# Nanobody replacements against a YlbF family regulator

The target was a YlbF family regulator from Verrucomicrobiae.

Target sequence: METLSPNSAILEKTRELCTLILQSGEYQENVAKIEAFFADDGAQADYRAFAKLGEDLHHKQQAGEITEDDITGYETKLNEIKSNEVTSNFMNAEEALNSMASQISKQVGKTLELGRLPTPEDLESGGCCGGGSCGGDSC

Starting nanobody, numbered sequentially along the chain: QVQLQESGGGLVQPGGSLRLSCAASGTNIIFTPLGWYRQAPGKERELVASIDRKGRTNYAESVEGRFTISRDNVKNTLYLQMNSLKPEDTAMYYCRDDFLESWGQGTQVTVSS

Structure prediction before any mutation:
Amino acid sequence: METLSPNSAILEKTRELCTLILQSGEYQENVAKIEAFFADDGAQADYRAFAKLGEDLHHKQQAGEITEDDITGYETKLNEIKSNEVTSNFMNAEEALNSMASQISKQVGKTLELGRLPTPEDLESGGCCGGGSCGGDSC
Amino acid sequence: QVQLQESGGGLVQPGGSLRLSCAASGTNIIFTPLGWYRQAPGKERELVASIDRKGRTNYAESVEGRFTISRDNVKNTLYLQMNSLKPEDTAMYYCRDDFLESWGQGTQVTVSS
Repeated sequence: METLSPNSAILEKTRELCTLILQSGEYQENVAKIEAFFADDGAQADYRAFAKLGEDLHHKQQAGEITEDDITGYETKLNEIKSNEVTSNFMNAEEALNSMASQISKQVGKTLELGRLPTPEDLESGGCCGGGSCGGDSC
Repeated sequence: QVQLQESGGGLVQPGGSLRLSCAASGTNIIFTPLGWYRQAPGKERELVASIDRKGRTNYAESVEGRFTISRDNVKNTLYLQMNSLKPEDTAMYYCRDDFLESWGQGTQVTVSS
């Protein structure tokens, strides 16, 4: 298994990209929101309870036992979680940082696939369906 | 609904290597404390390696220098690279989300003498 040389120009530029990420306000602000969540025991407990509720619903769905009361209870808890600023900030911060990582990965992946720099349309189209937009099918 | 699925276990000779994978769904692992645990027959489940929210790693003394924990945020997957395997490493290996306290189903590692 061959990897890029540690001194390659590609890895040098990659390290420069990572430096820019660390210096960005988006990274710093979103990490602060994540830290605030992990400093808040109440928010953590509520989020854990919501996650367990989702797991229980998944098991009921697989067993064919899910009810309208189950769905209503889940939606009520979800609304409660979203109304808590610390928890809402945490969820949005995780999504933002994950989206940043995914956008960078997609740029690299599309470049390798296409053999050229992708256009904004190439990045939006999902890439595996070819030219034009695709109807949401996964490749 | 958090799901963790381990893979990569198997039978290996002493001194060999394995790489375990733990694919996560229903959770974003980038800032989650995660761990690999193992349980040999008749023994309690023990921590093997962990990685905290800030990427700091910790290892059981018995595996330090031989095992490496890492995660791939794009694939949402936790890894355990196991080198220089010994018969005493034989166990069922589990990944765990240490914040949500969710366990995977486990993957068997057997090191034959």

All structures and binding changes below came from a model's assessment of each variant's interface, and none was measured.

## F31L and R53I

With nanobody replacements F31L and R53I, predicted affinity fell sharply. In the parent sequence, F31 in CDR1 packed against target I34 and L97, while R53 in CDR2 formed a salt bridge with target E35 and lay against F38. The mutant could not be placed reliably.

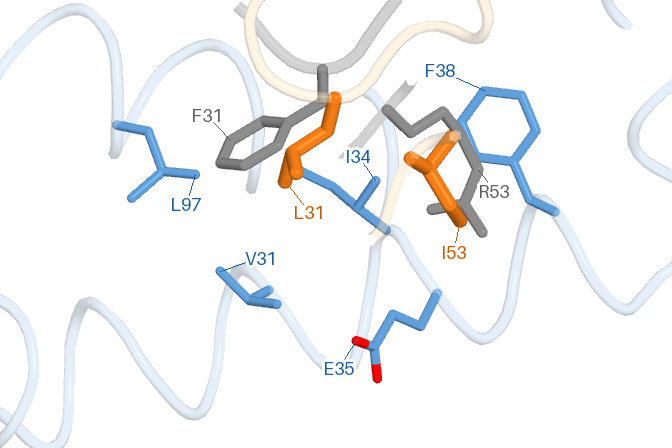
F31L and R53I near target I34, E35, F38 and L97, with old side chains gray, new ones orange and target residues blue. Only one of the repeated predictions is pictured each time, with dashes for its possible hydrogen bonds; a bond that most other predictions lack is treated as absent in the text.

## F31I and R53K

F31I with R53K also ranked far worse in the predictions. Lysine preserved the positive charge facing target E35, but that was not enough to yield a dependable binding mode with isoleucine at nanobody position 31.

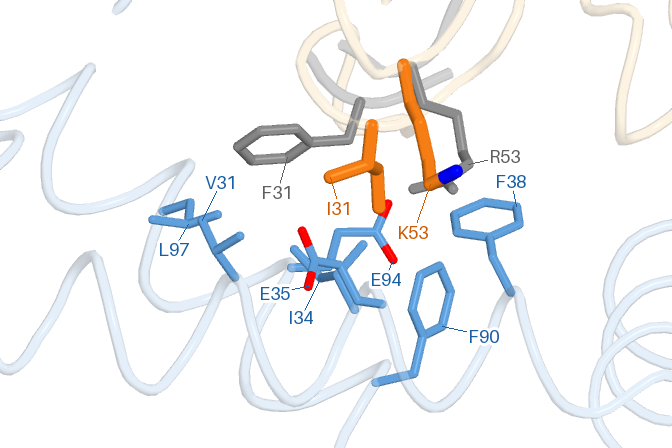
F31I and R53K beside target I34, E35, F38 and L97.

## F31L and R53F

Computed binding went down steeply for F31L with R53F. Phenylalanine offered a ring to target F38 in place of the charge facing E35, but the mutant's placement was too uncertain to assign contacts.

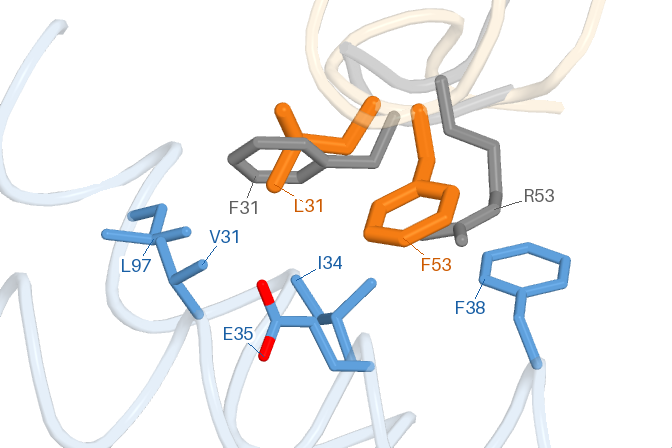
F31L and R53F with target I34, E35, F38 and L97.

## F31V

F31V alone lowered predicted affinity. Valine kept the contact with target I34 and exchanged L97 for F90, while nanobody N28 gained packing against target E94. The small side chain probably covered this hydrophobic patch less fully than the aromatic ring.

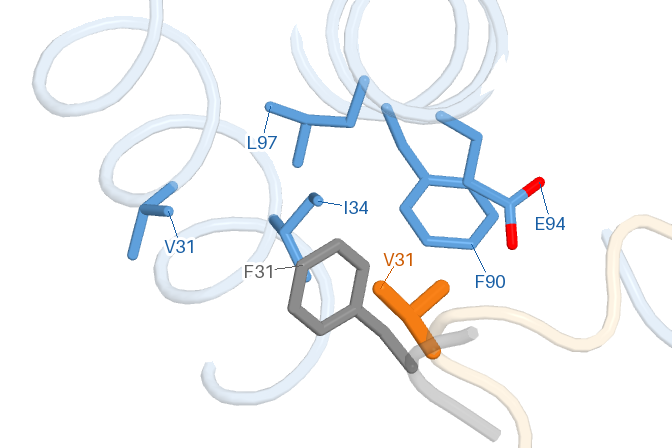
F31V among target I34, F90 and L97.

## K54R and F99L

Predicted affinity rose with K54R and F99L, and this mutant became the parent sequence. In CDR2, R54 retained the salt bridge to target E35 and added a hydrogen bond to Y27. In CDR3, L99 still packed against target F37, F38, Q44 and Y47, and kept the backbone hydrogen bond to R48 while losing packing there.

Elsewhere, nanobody P33 gained packing on target F38, nanobody R53 on target E35, and nanobody E101 formed a salt bridge with target R48. Arginine's extra hydrogen-bond donors or leucine's fit could have helped, but neither replacement was tested alone.

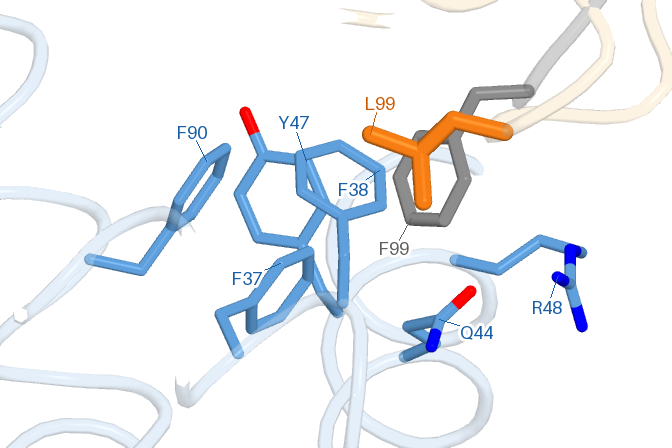
F99L among target F37, F38, Q44, Y47 and R48.

## L99Y and E101L

The L99Y and E101L mutant was far inferior by the score. It put a larger, hydroxyl-bearing ring into the target's largely aromatic pocket and removed the charge paired with target R48. No trustworthy complex emerged.

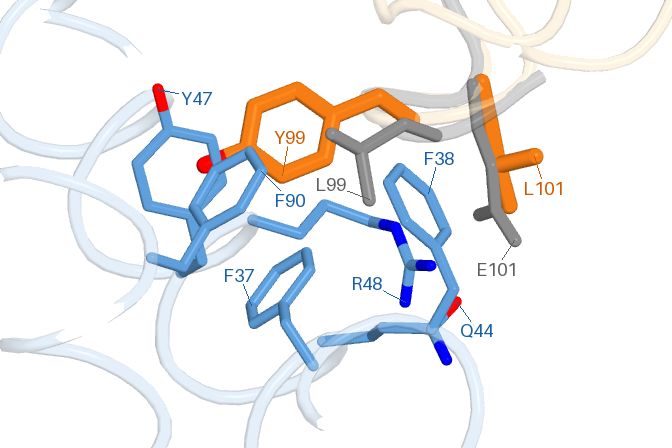
L99Y and E101L, laid onto the earlier design's pose, near target F37, F38, Q44, Y47 and R48.

## R53N and E101T

R53N with E101T left computed binding essentially unchanged, so the parent sequence was kept. Nanobody N53 still touched target F38 and nanobody T101 still touched target R48, but the salt bridges from these positions to target E35 and R48 were gone. Neither bridge appeared essential.

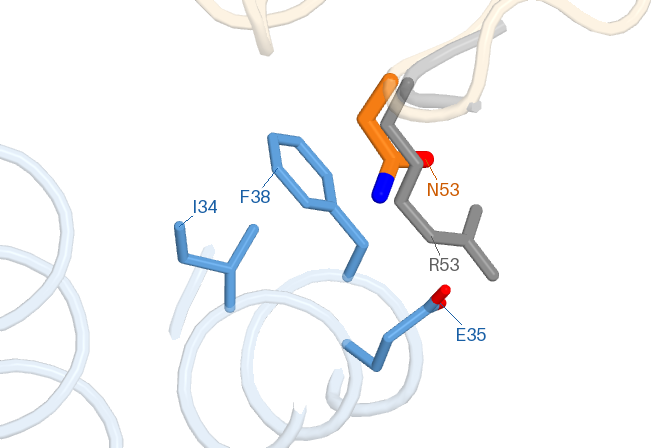
R53N beside target I34, E35 and F38.

## L99Y

On its own, L99Y reduced predicted affinity. Tyrosine hydrogen-bonded to target Q44 and packed on R48, but lost F37 and Y47, and the nanobody shifted. Its P33, R53 and E101 lost packing, while its N28 reached target E94 and its V74 reached target A101 and S105. Since the pocket had accepted phenylalanine, the added hydroxyl was a plausible cause.

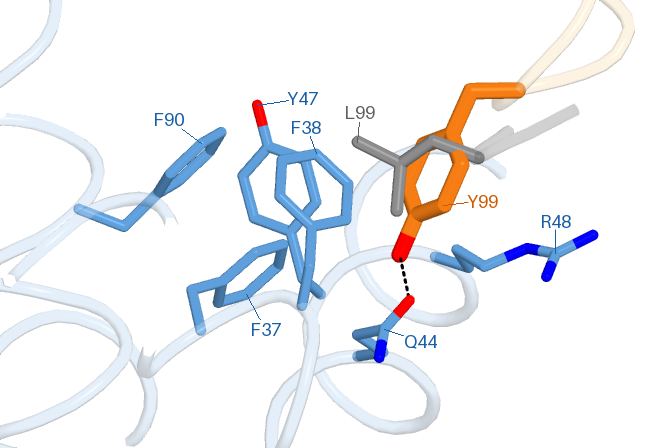
L99Y among target F37, F38, Q44, Y47 and R48.

## N28Y

N28Y in CDR1 ranked about level with the parent sequence in the predictions and was not retained. Like asparagine, tyrosine packed on target N98, and it added packing on E94 and G135 and a hydrogen bond to E95. These extra contacts brought no evident benefit.

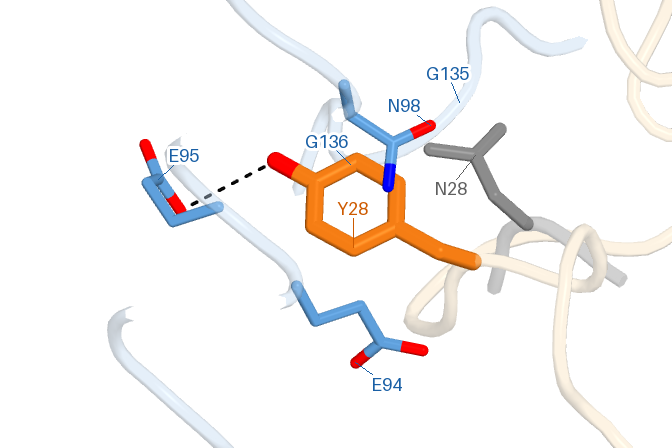
N28Y near target E94, E95, N98 and G135.

## F31M and L100S

Computed binding went down with F31M and L100S. Methionine kept target I34 and reached V31 but lost L97. In CDR3, serine barely reached target Y47, on which leucine had packed. Nanobody N28, I30 and T32 gained contacts with target E94 or L97, while nanobody R53 and L99 lost some packing. Poorer hydrophobic coverage at either replaced position could explain the decline.

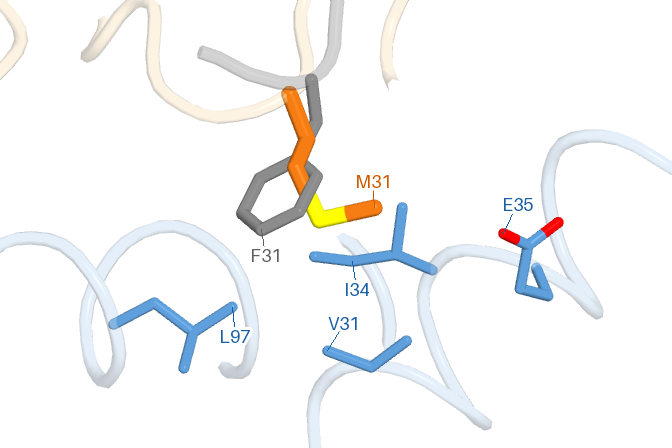
F31M beside target V31, I34 and L97.

## R53F

R53F raised predicted affinity and was carried into the parent sequence. Phenylalanine gave up the salt bridge to target E35, kept packing on E35 and F38, and added I34. Nanobody N28 lost its packing on target N98. The ring apparently suited this partly hydrophobic helix face better than a charge did. This also pointed to F31L in the earlier decline of F31L with R53F, although the parent sequence had since changed.

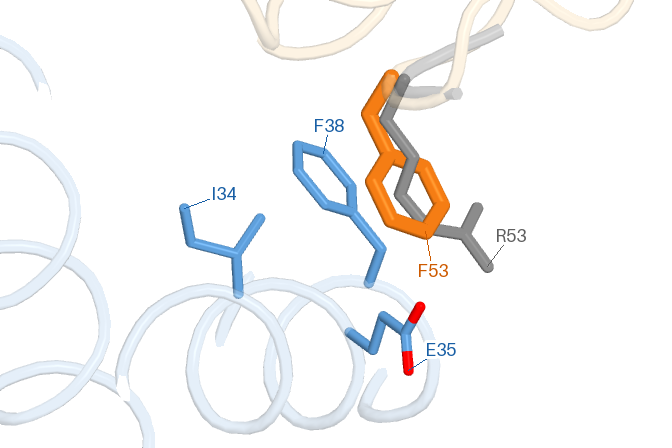
R53F against target I34, E35 and F38.

## F31L and L99A

Predicted affinity dropped heavily for F31L with L99A. Both replacements shrank side chains on hydrophobic target surfaces, the first at I34 and L97 and the second at F37, F38 and Y47. The mutant had no credible docked arrangement, and the two effects could not be separated.

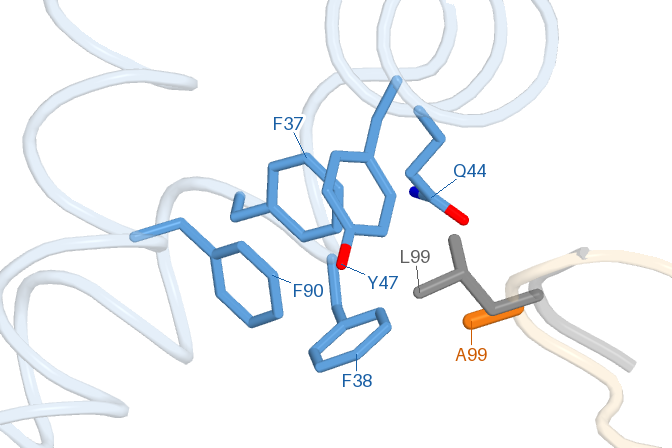
L99A among target F37, F38, Q44 and Y47.

## P33A and D98R

P33A with D98R ranked far worse for computed binding. In CDR1, alanine only grazed target F38, where proline had packed. In CDR3, position 98 remained barely in contact with target R48. Nanobody F31 gained target E94, and nanobody F53 gained target V31. These modest contact changes did not explain so large a fall, though lost proline rigidity or the charge reversal near target R48 may have contributed.

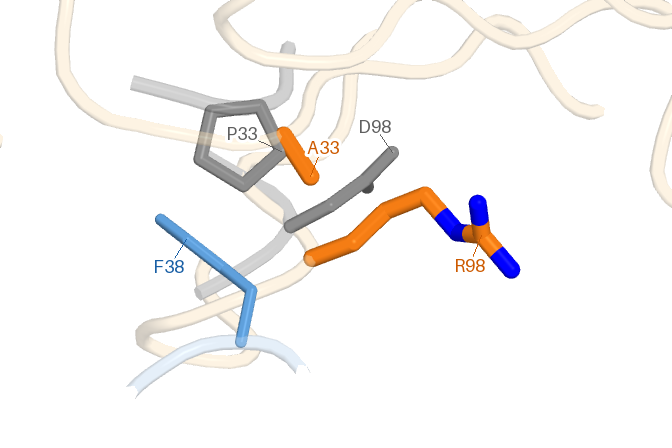
P33A and D98R, with target F38.

## N28H and I30M

Computed binding went up with the CDR1 replacements N28H and I30M, and both entered the parent sequence. Histidine packed on target N98, to which asparagine had been hydrogen-bonded. Methionine, like isoleucine, only brushed target N98, and also came near A101. The contacts gave no clear reason for the gain or for crediting either replacement.

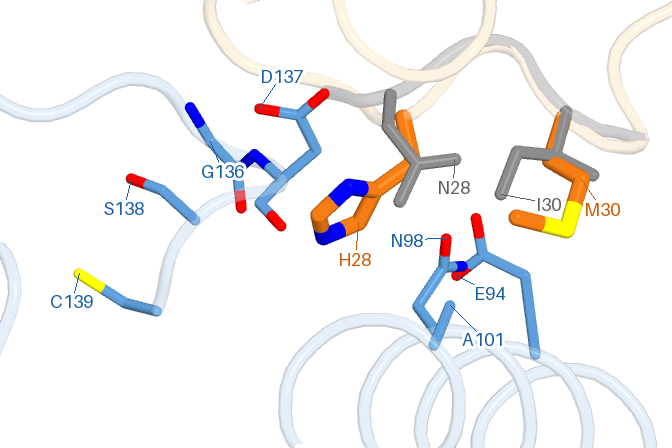
N28H and I30M near target E94, N98 and A101.

## E101R

E101R made little difference to predicted affinity and was not kept. Arginine still packed on target R48, but a like charge replaced the salt bridge. Together with the E101T mutant, this suggested that charge at this nanobody position mattered little.

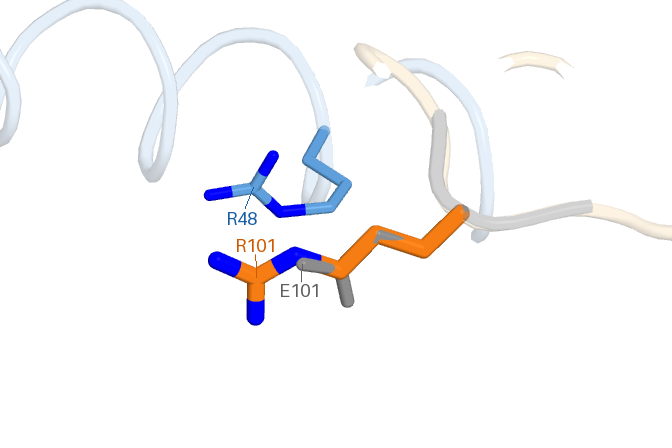
E101R beside target R48.

## F53Y

The F53Y mutant was on a par with the parent sequence by the score, and phenylalanine stayed. Tyrosine packed on the same target residues, I34, E35 and F38, so the hydroxyl seemed to be tolerated without adding anything.

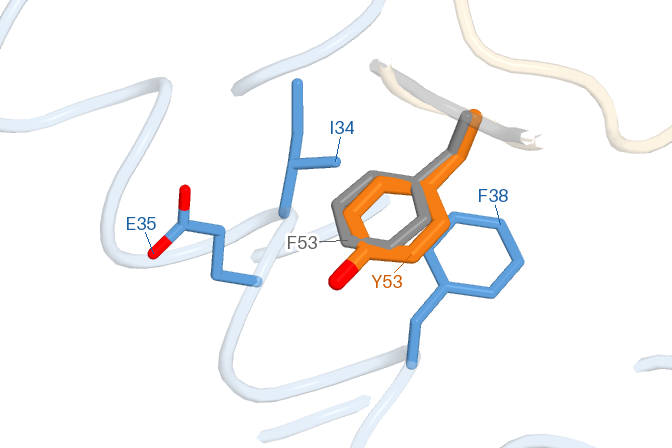
F53Y against target I34, E35 and F38.

## F53I and L99I

With F53I and L99I, predicted affinity fell sharply. Nanobody I53 lost target I34, and nanobody I99 lost target F37 and Y47 while keeping its backbone hydrogen bond to R48. Isoleucine branches close to the backbone and may have lacked the reach for either site, suggesting that shape mattered as well as hydrophobicity.

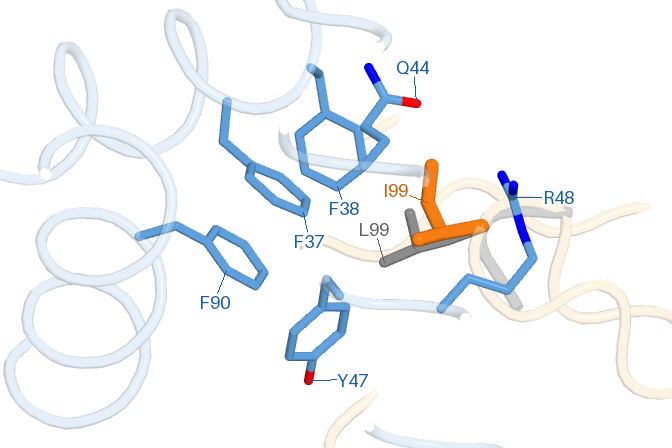
L99I among target F37, F38, Q44, Y47 and R48.

## The resulting design

The best design carried N28H, I30M, R53F, K54R and F99L. Its predicted binding ranked far above that of the starting nanobody, and its interface was modelled with confidence.

Final sequence: QVQLQESGGGLVQPGGSLRLSCAASGTHIMFTPLGWYRQAPGKERELVASIDFRGRTNYAESVEGRFTISRDNVKNTLYLQMNSLKPEDTAMYYCRDDLLESWGQGTQVTVSS

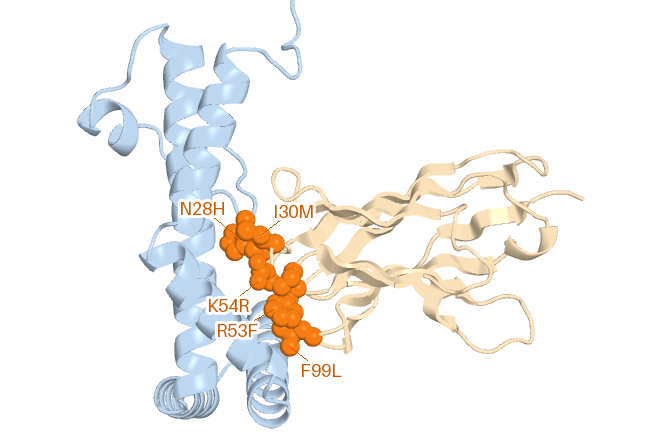
The final complex, with the target pale blue, the nanobody pale orange and side chains that differ from the start as orange spheres.

## What the predictions favored

The predictions favored well-fitted hydrophobic side chains on the target's helices. At nanobody position 31, that meant phenylalanine against target I34 and L97, as every mutant lacking it ranked worse. At nanobody 53, it meant phenylalanine or tyrosine across target I34, E35 and F38. At nanobody 99, leucine filled the pocket of target F37, F38, Q44 and Y47 and made a backbone hydrogen bond to R48.

Around this core, the best design had R54 bonding to target Y27 and E35, P33 on target F38, L100 on target Y47 and A51, and Q1 on target E55 and H58. H28 with M30 was favored as a pair near target N98. Salt bridges from nanobody positions 53 and 101 appeared dispensable.

The predictions argued against smaller aliphatic residues at nanobody 31 and tyrosine at 99. They also disfavored the combinations F31M with L100S, F31L with L99A, P33A with D98R, and F53I with L99I, in which individual effects remained unresolved.